Scientist: The target is a DUF7768 domain-containing protein, possibly a single domain of it: MAIVYIASPYKALAVRESQRKAWAISIATQECLKIMRECEGFTPVSPILQFSYLDEEKHREIALKMGLELLKASDYIYMSTHEDAKYSQGMQEELALAKKLGIKELTLDLPL

The starting design is a 79-residue minibinder: SLRARLRAAFREKFIERYGGRSGIDWDALDRFIDEAVDQFMAILGDDDDDGDDEEEEELLEEMNPHINHSIDFFVLLNR

Predicted complex (target, then binder):
């Protein structure tokens, strides 16, 4: 069983602030389900889903630390294909760190 | 209504991206759209729905990336 860290957008989402967390959870959930469906033997882990119960203002440093530990424990990183993901500085930092740690990027093609 | 417009937007975007694809279970698509619309309406919140046509148009445009993401997910589920 391989662990796949799910990198998906949060602050980069072009949505109203009151809806941002709910959209981020929805996107992360879909990405996890995509990996579960397409990649037999992979276990998706999402820092957004895992730490959604935290108040990001009060617990930002702890959430970042725990997210780093999730990434270190992962075998792969998967970058969300959501259109707003291309503007996410946080996702690019996650990818850069994964490369430094030797964690491979998992990519998927749509089965057209 | 916003619900009806959102349902139509899902269908329009699906046809635009996947309209030439064979093997689509169209009944499954309709069920998926109904579920996706329910989830999106929950995110938008009943308390924030004023029924203003200009606000509905702005919301629908903001939702296009989410609609596209969801229909790509449906295609993977129903390959």
């Amino acid at each position: 069983m391989a662990i796949v860290y799910i990198a998906s957008p949060y602050k980069a989402l072009a949505v109203r602030e009151s809806q941002r967390k709910a959209w981020a959870i929805s996107i992360a959930t879909q990405e996890c389900l995509k990996i579960m469906r397409e990649c037999e033997g992979f276990t998706p882990v999402s820092p957004i889903l895992q730490f959604s119960y935290l108040d990001e203002e009060k617990h930002r440093e702890i959430a970042l630390k725990m997210g780093l530990e999730l990434l270190k424990a992962s075998d792969y990183i998967y970058m969300s294909t959501h259109e707003d993901a291309k503007y996410s500085q946080g996702m690019q930092e996650e990818l850069a760190l994964a490369k430094k740690l030797g964690i491979k990027e998992l990519t998927l093609d749509l089965p057209l | 209504s916003l619900r009806a417009r959102l349902r139509a937007a899902f269908r329009e975007k699906f046809i635009e991206r996947y309209g030439g694809r064979s093997g689509i279970d169209w009944d499954a698509l309709d069920r998926f759209i109904d579920e996706a619309v329910d989830q999106f309406m929950a995110i938008l919140g009943d308390d924030d729905d004023d029924g203003d046509d200009e606000e509905e148009e702005e919301l629908l445009e903001e939702m296009n990336p989410h609609i596209n993401h969801s229909i790509d997910f449906f295609v993977l589920l129903n390959r």

Where does it sit?

Colleague: The site spans a helical stretch of the target from Gln19 to Glu38, plus residues around Arg16, His82 and Pro111. The binder meets it mainly with helices 2 and 3. All structures and outcomes here are computed predictions for that interface, not measurements.

Scientist: What does L44A do in binder helix 2?

Colleague: Predicted binding is reduced. Leu44 only grazes target Gln19, yet with alanine the model cannot place the binder reliably. That marginal contact doesn't explain the loss.

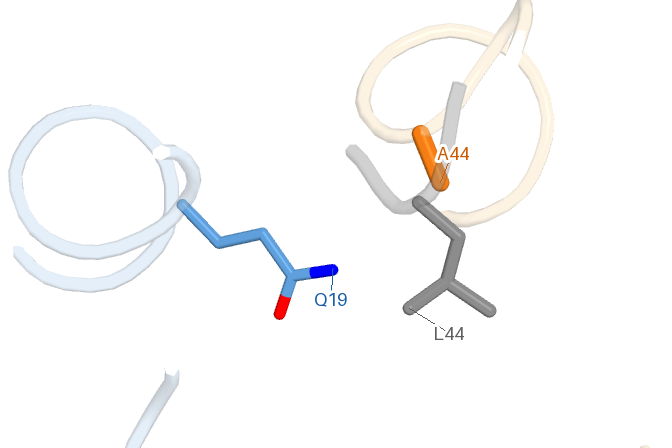
L44A near target Gln19, overlaid on the earlier pose, with the old side chain gray, the new one orange and target residues blue. Here and below, any dashes link polar atoms that lie close in one sampled model; the text follows the consensus of the predictions, so the two can differ.

Scientist: And F40E, on the same helix?

Colleague: It is predicted to be deleterious. Phe40 rests against target Trp23, and the mutant has no dependable pose. A charged carboxylate is probably a poor partner for that aromatic ring.

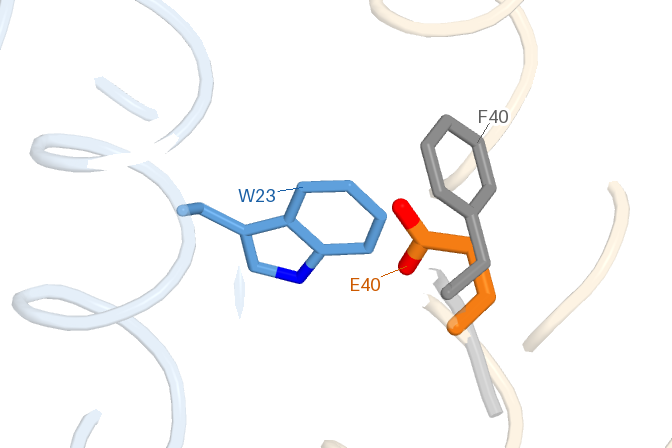
F40E beside target Trp23, overlaid on the earlier pose.

Scientist: What about L76F in helix 3?

Colleague: Computed binding goes up, making this the current lead. Phenylalanine keeps leucine's contacts with target Lys34, Glu38, Leu110 and Pro111, while binder Ile43 gains target Gln19. The benefit may come from how the whole binder settles.

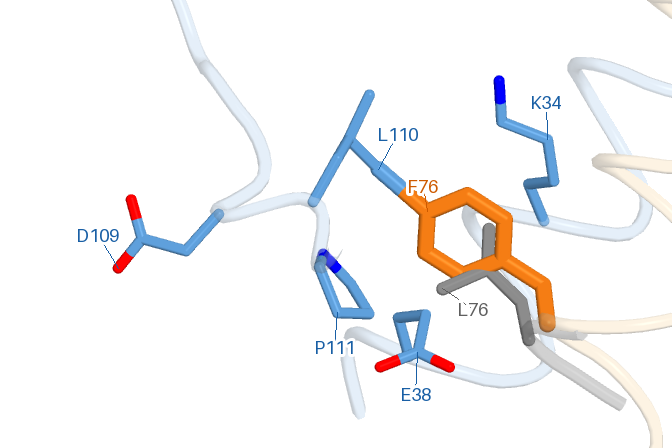
L76F among target Lys34, Glu38, Leu110 and Pro111.

Scientist: How does Q39E+D72K+F76V compare?

Colleague: This mutant is more likely to bind, by the model, and becomes the current lead. Neither Gln39 in helix 2 nor Asp72 in helix 3 has a stable partner in the previous lead. Now Glu39 hydrogen-bonds to target Ser26, and Lys72 brushes target Thr81. The smaller Val76 retains only target Glu38. No substitution can take the credit alone.

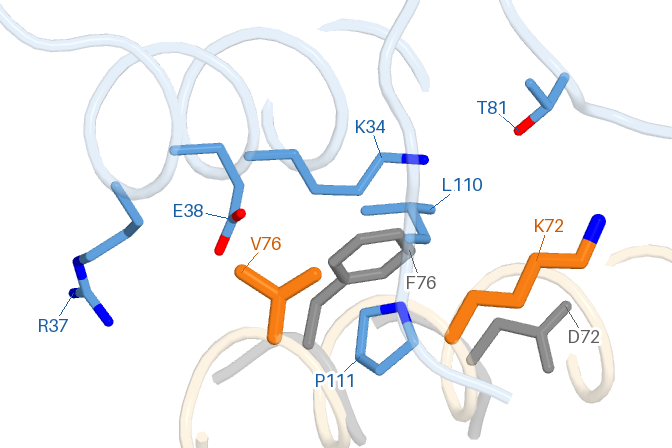
F76V and D72K with target Lys34, Arg37, Glu38, Thr81, Leu110 and Pro111.

Scientist: What happens with F73L in helix 3?

Colleague: Predicted binding is improved, and the substitution is kept. Like phenylalanine, leucine lies against target Leu33 and Lys34, but it also reaches Gln30. Binder Val76 gains target Arg37, though binder His69 loses its hydrogen bond to target Glu31. A smaller hydrophobic group may fit this helix face more closely.

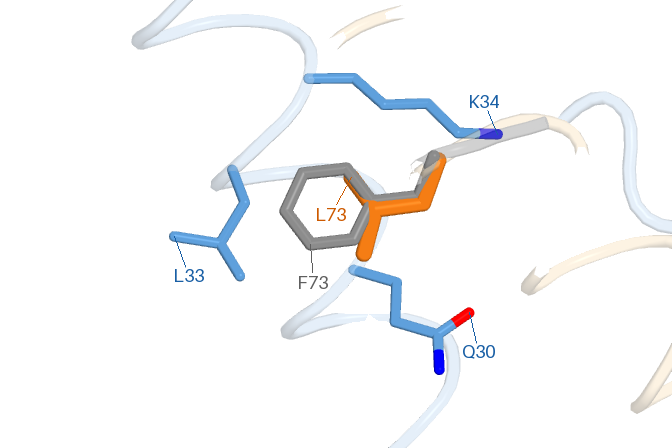
F73L against target Gln30, Leu33 and Lys34.

Scientist: And L59H, earlier in helix 3?

Colleague: Computed binding goes down sharply. Leu59 has no consistent target contact in this lead, yet histidine leaves the binder's placement uncertain. The contacts offer no explanation.

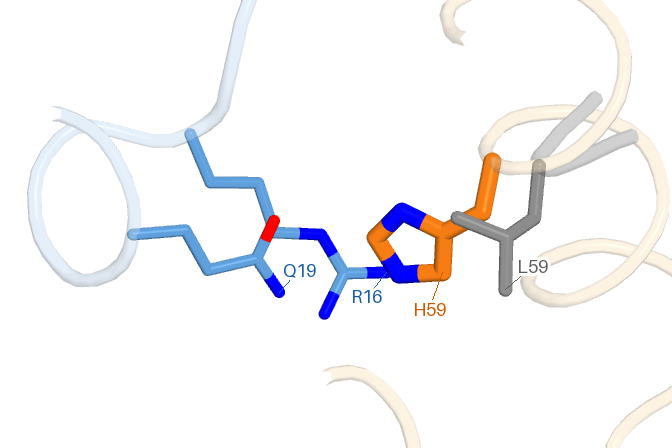
L59H near target Arg16 and Gln19, overlaid on the earlier pose.

Scientist: What does S70Q do in that helix?

Colleague: The mutant is less likely to bind, by the model. Ser70 hydrogen-bonds to target Gln30, which glutamine only skims. Binder Leu73 also loses target Leu33, and binder Val76 loses target Arg37. Glutamine may be too long for the gap.

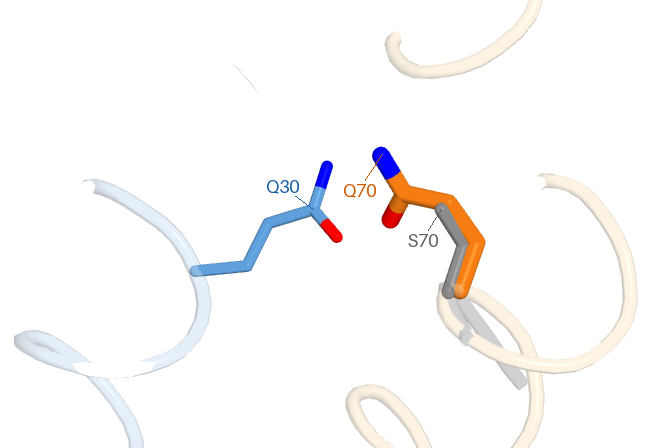
S70Q beside target Gln30.

Scientist: And next door, H69Q?

Colleague: It is predicted to be about neutral, so His69 stays. The ring contacts target Ile27, Gln30, Glu31 and His82 and hydrogen-bonds to Gln30. Glutamine still touches His82 and hydrogen-bonds to its backbone and to target Glu31 and Thr81. The new polar contacts seem to offset the lost packing.

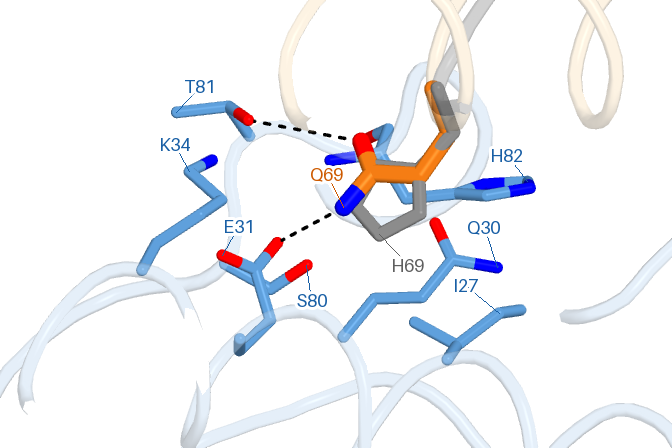
H69Q among target Ile27, Gln30, Glu31, Thr81 and His82.

Scientist: What about S70T?

Colleague: That is predicted to be beneficial and joins the current lead. Threonine preserves the hydrogen bond to target Gln30. Binder Lys72 and Val76 now meet target Pro111, with Lys72 also bonding to its backbone. A short hydroxyl side chain appears to suit this spot, and the added methyl may adjust how the helix sits.

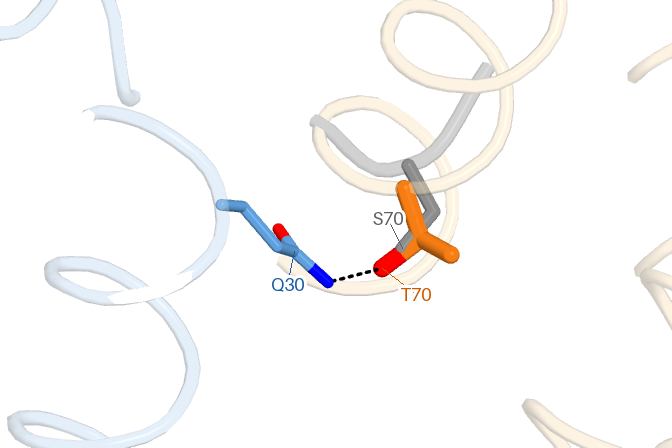
S70T beside target Gln30.

Scientist: How does L59W+E62L+P65K fare, all in helix 3?

Colleague: Predicted binding is reduced. In the current lead, Leu59 leans on target Arg16 and Glu62 forms a salt bridge with it. Both contacts vanish, and Leu62 meets target Ala14 instead. Lys65 keeps proline's contact with target Glu83 and pairs with Asp84, but binder Lys72 and Val76 lose target Pro111. The new salt bridge apparently cannot cover these losses.

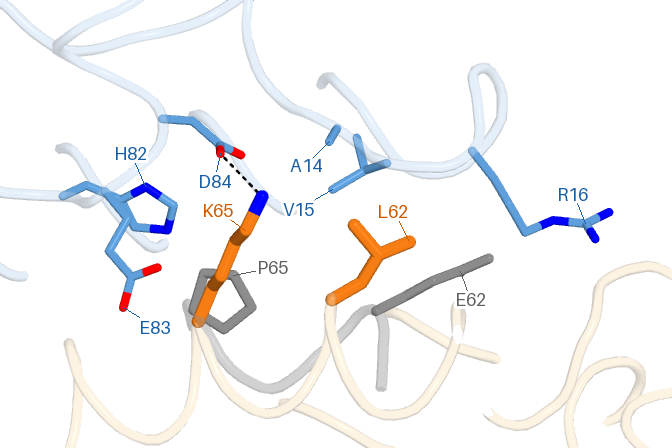
P65K and E62L with target Ala14, Arg16, Glu83 and Asp84.

Scientist: What does L59H do on this lead?

Colleague: It is predicted to be strongly deleterious. Histidine gives up leucine's contact with target Arg16, and the binder shifts, separating its Ile43 from target Gln19 and its Lys72 from target Pro111. An aliphatic side chain may suit this position better than a ring.

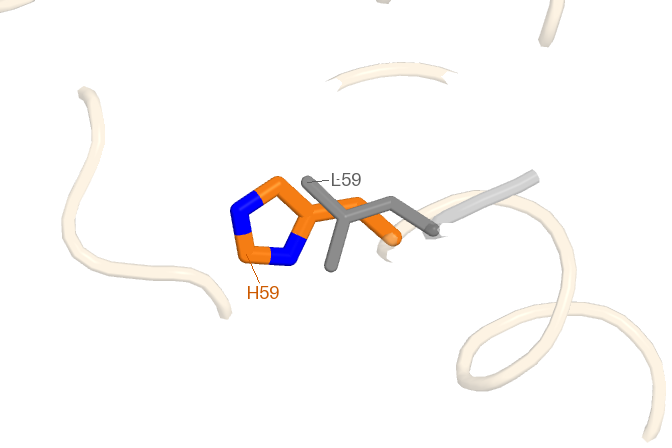
L59H, with the old binder overlaid on the new pose and no target residue near enough to draw.

Scientist: And H66R, further along helix 3?

Colleague: The model finds this mutant far less likely to bind. His66 sits against target Trp23 and hydrogen-bonds to target His82, whereas arginine yields no trustworthy pose. A compact polar ring probably does both jobs in a way a long, charged chain cannot.

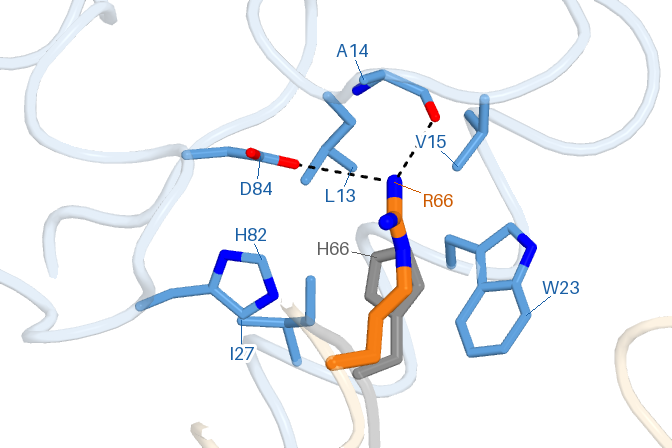
H66R among target Val15, Trp23, Ile27 and His82.

Scientist: What about its neighbour, P65L?

Colleague: Computed binding goes down steeply. Pro65 contacts target Glu83, and with leucine the complex is poorly defined. Proline may shape the helix locally, but that contact alone doesn't explain so large a drop.

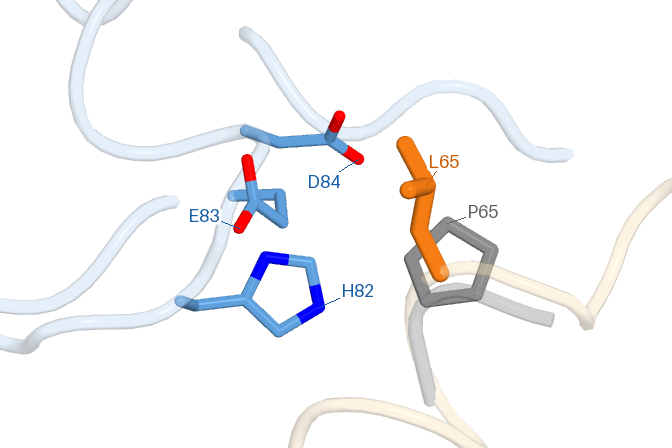
P65L near target His82, Glu83 and Asp84.

Scientist: And I15V+R21L, in helix 1 and the following loop?

Colleague: Computed binding goes up, and both substitutions enter the current lead. Position 15 has no lasting target contact with either residue, and Leu21 drops arginine's faint touch on target Pro111. The contacts don't account for the gain or show which substitution matters.

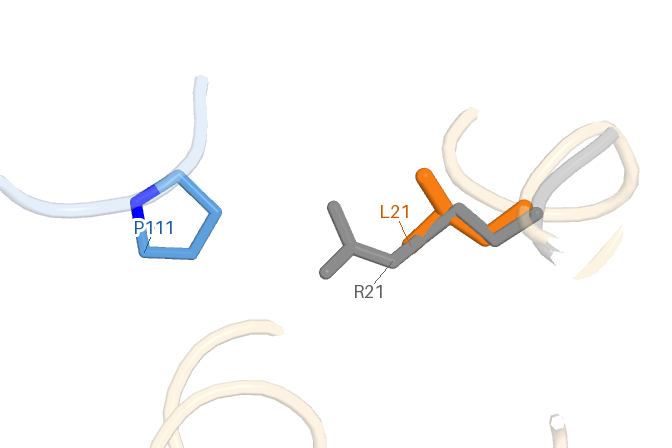
R21L near target Pro111.

Scientist: What comes of R17L+I43T?

Colleague: Predicted binding is greatly reduced, and no clear pose emerges. Arg17 in helix 1 merely brushes target Leu112, while Ile43 in helix 2 nestles against target Gln19, Ala22 and Trp23. Putting a smaller, polar threonine on that patch is a plausible cause, though the substitutions aren't separated.

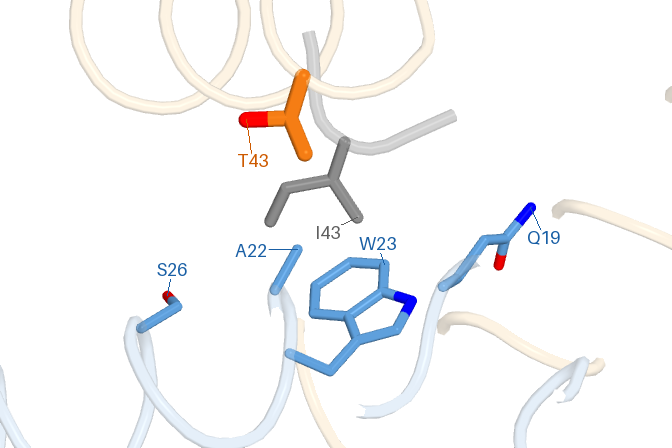
I43T with target Gln19, Ala22, Trp23 and Ser26, overlaid on the earlier pose.

Scientist: How about I43M+T70N+R79E?

Colleague: The combination is predicted to be highly deleterious, leaving the binder without a reliable placement. It alters Ile43's patch and replaces the Thr70 hydroxyl that bonds to target Gln30. It also reverses the charge of the binder's terminal Arg79, which forms a salt bridge with target Glu38 and backbone-mediated hydrogen bonds with target Arg37 and Asp109. Glutamate could be repelled there, but any of the substitutions may contribute.

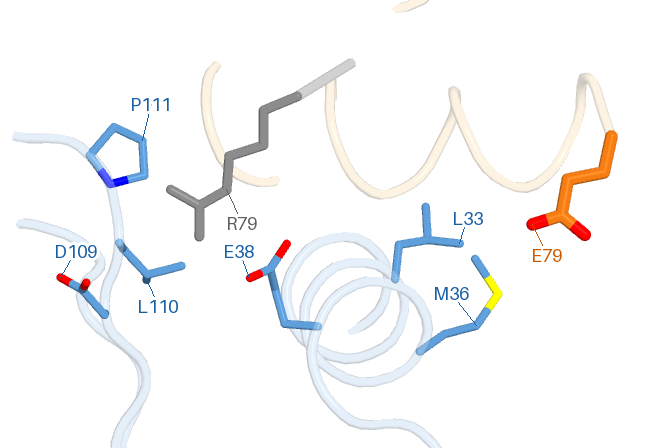
R79E near target Glu38, Asp109 and Pro111, overlaid on the earlier pose.

Scientist: What does L59M do?

Colleague: Predicted binding is essentially unchanged, so Leu59 stays. Methionine touches target Arg16 more lightly than leucine does. Set beside histidine, this suggests that a flexible nonpolar chain matters more than close contact with Arg16.

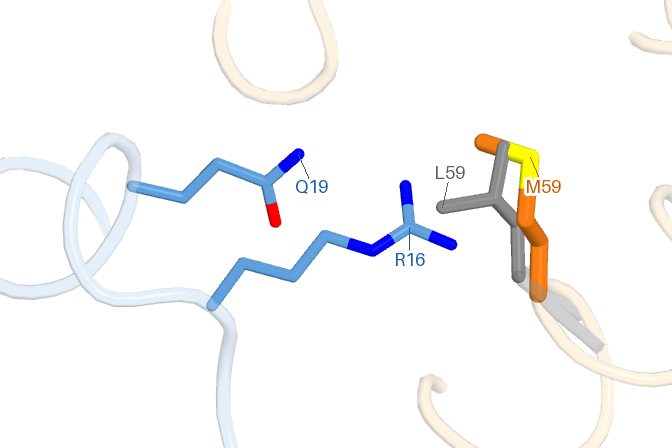
L59M near target Arg16 and Gln19.

Scientist: And F40M+H69S?

Colleague: This mutant is much less likely to bind, by the model. Met40 still covers target Trp23. His69 in the current lead engages target Ile27, Gln30, Glu31, Lys34 and His82, but serine keeps only the hydrogen bond to Gln30. Binder Leu59 and Glu62 also lose target Arg16, and new contacts with target Leu112 don't compensate. Serine is probably too short, although Met40 may share the blame.

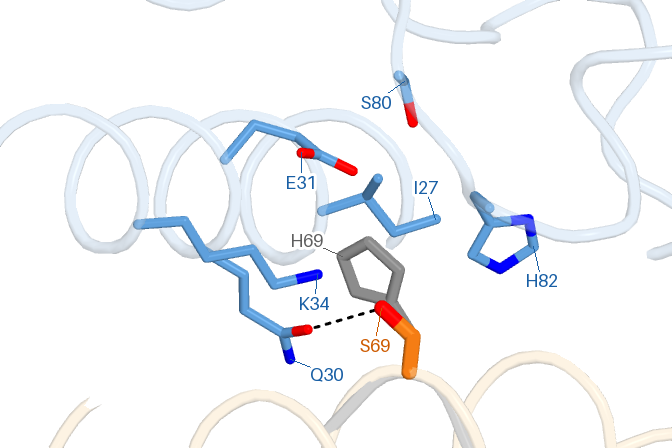
H69S among target Ile27, Gln30, Glu31, Lys34 and His82.

Scientist: What about H66F+N68H+L73N in helix 3?

Colleague: Computed binding goes down a long way, and the pose becomes uncertain. Phenylalanine cannot make His66's hydrogen bond to target His82, histidine replaces the Asn68 that bonds to target Glu83, and polar asparagine replaces the leucine lying on target Gln30, Leu33 and Lys34. Each could hurt, but their shares are unknown.

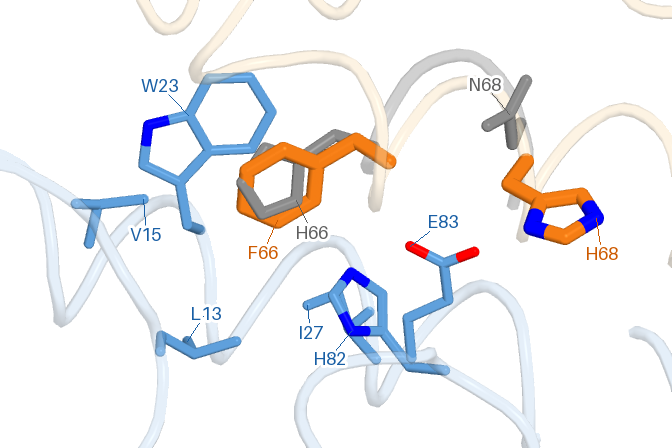
H66F and N68H with target Trp23, Ile27, His82 and Glu83.

Scientist: Which design comes out best overall?

Colleague: The current lead, carrying I15V+R21L+Q39E+S70T+D72K+F73L+L76V. Its predicted binding is greatly improved over the start, and its interface is modelled with confidence. Its sequence is: SLRARLRAAFREKFVERYGGLSGIDWDALDRFIDEAVDEFMAILGDDDDDGDDEEEEELLEEMNPHINHTIKLFVVLNR

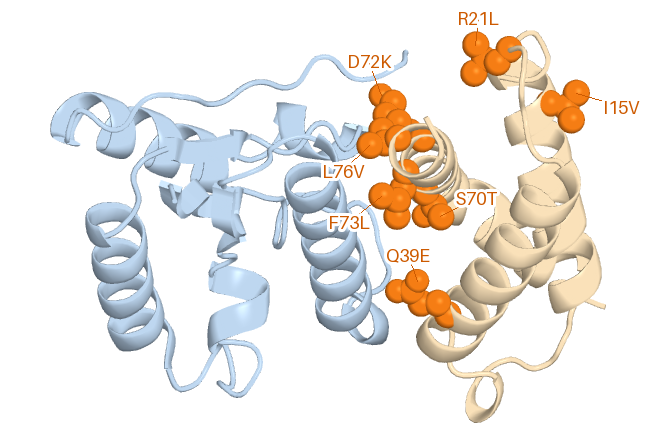
The final complex, with the target pale blue, the binder pale orange and side chains that differ from the start as orange spheres.

Scientist: So what does this target want from a binder?

Colleague: The predictions favor hydrophobic cover for target Trp23, supplied by binder Phe40, Ile43 and Met63, with binder His66 linking that ring to target His82. Around target Gln30, they favor histidine or glutamine at binder position 69, a short hydroxyl side chain at 70, preferably threonine, and leucine over phenylalanine at 73. Leucine or methionine suits position 59, and a nonpolar residue at 76 lies between target Glu38 and Pro111.

Polar pairs complete the modelled interface, though none is tested alone: binder Glu39 with target Ser26, binder Glu62 with target Arg16, binder Asn68 with target Glu83, and binder Arg79 with target Glu38.

In the binder, the predictions argue against glutamate at 40, alanine at 44, histidine at 59, leucine at 65, arginine at 66 and glutamine at 70. Less certainly, since the evidence comes from combined substitutions, they also disfavor polar residues at 43 and 73, serine at 69, and breaking the salt bridges at either end of the site.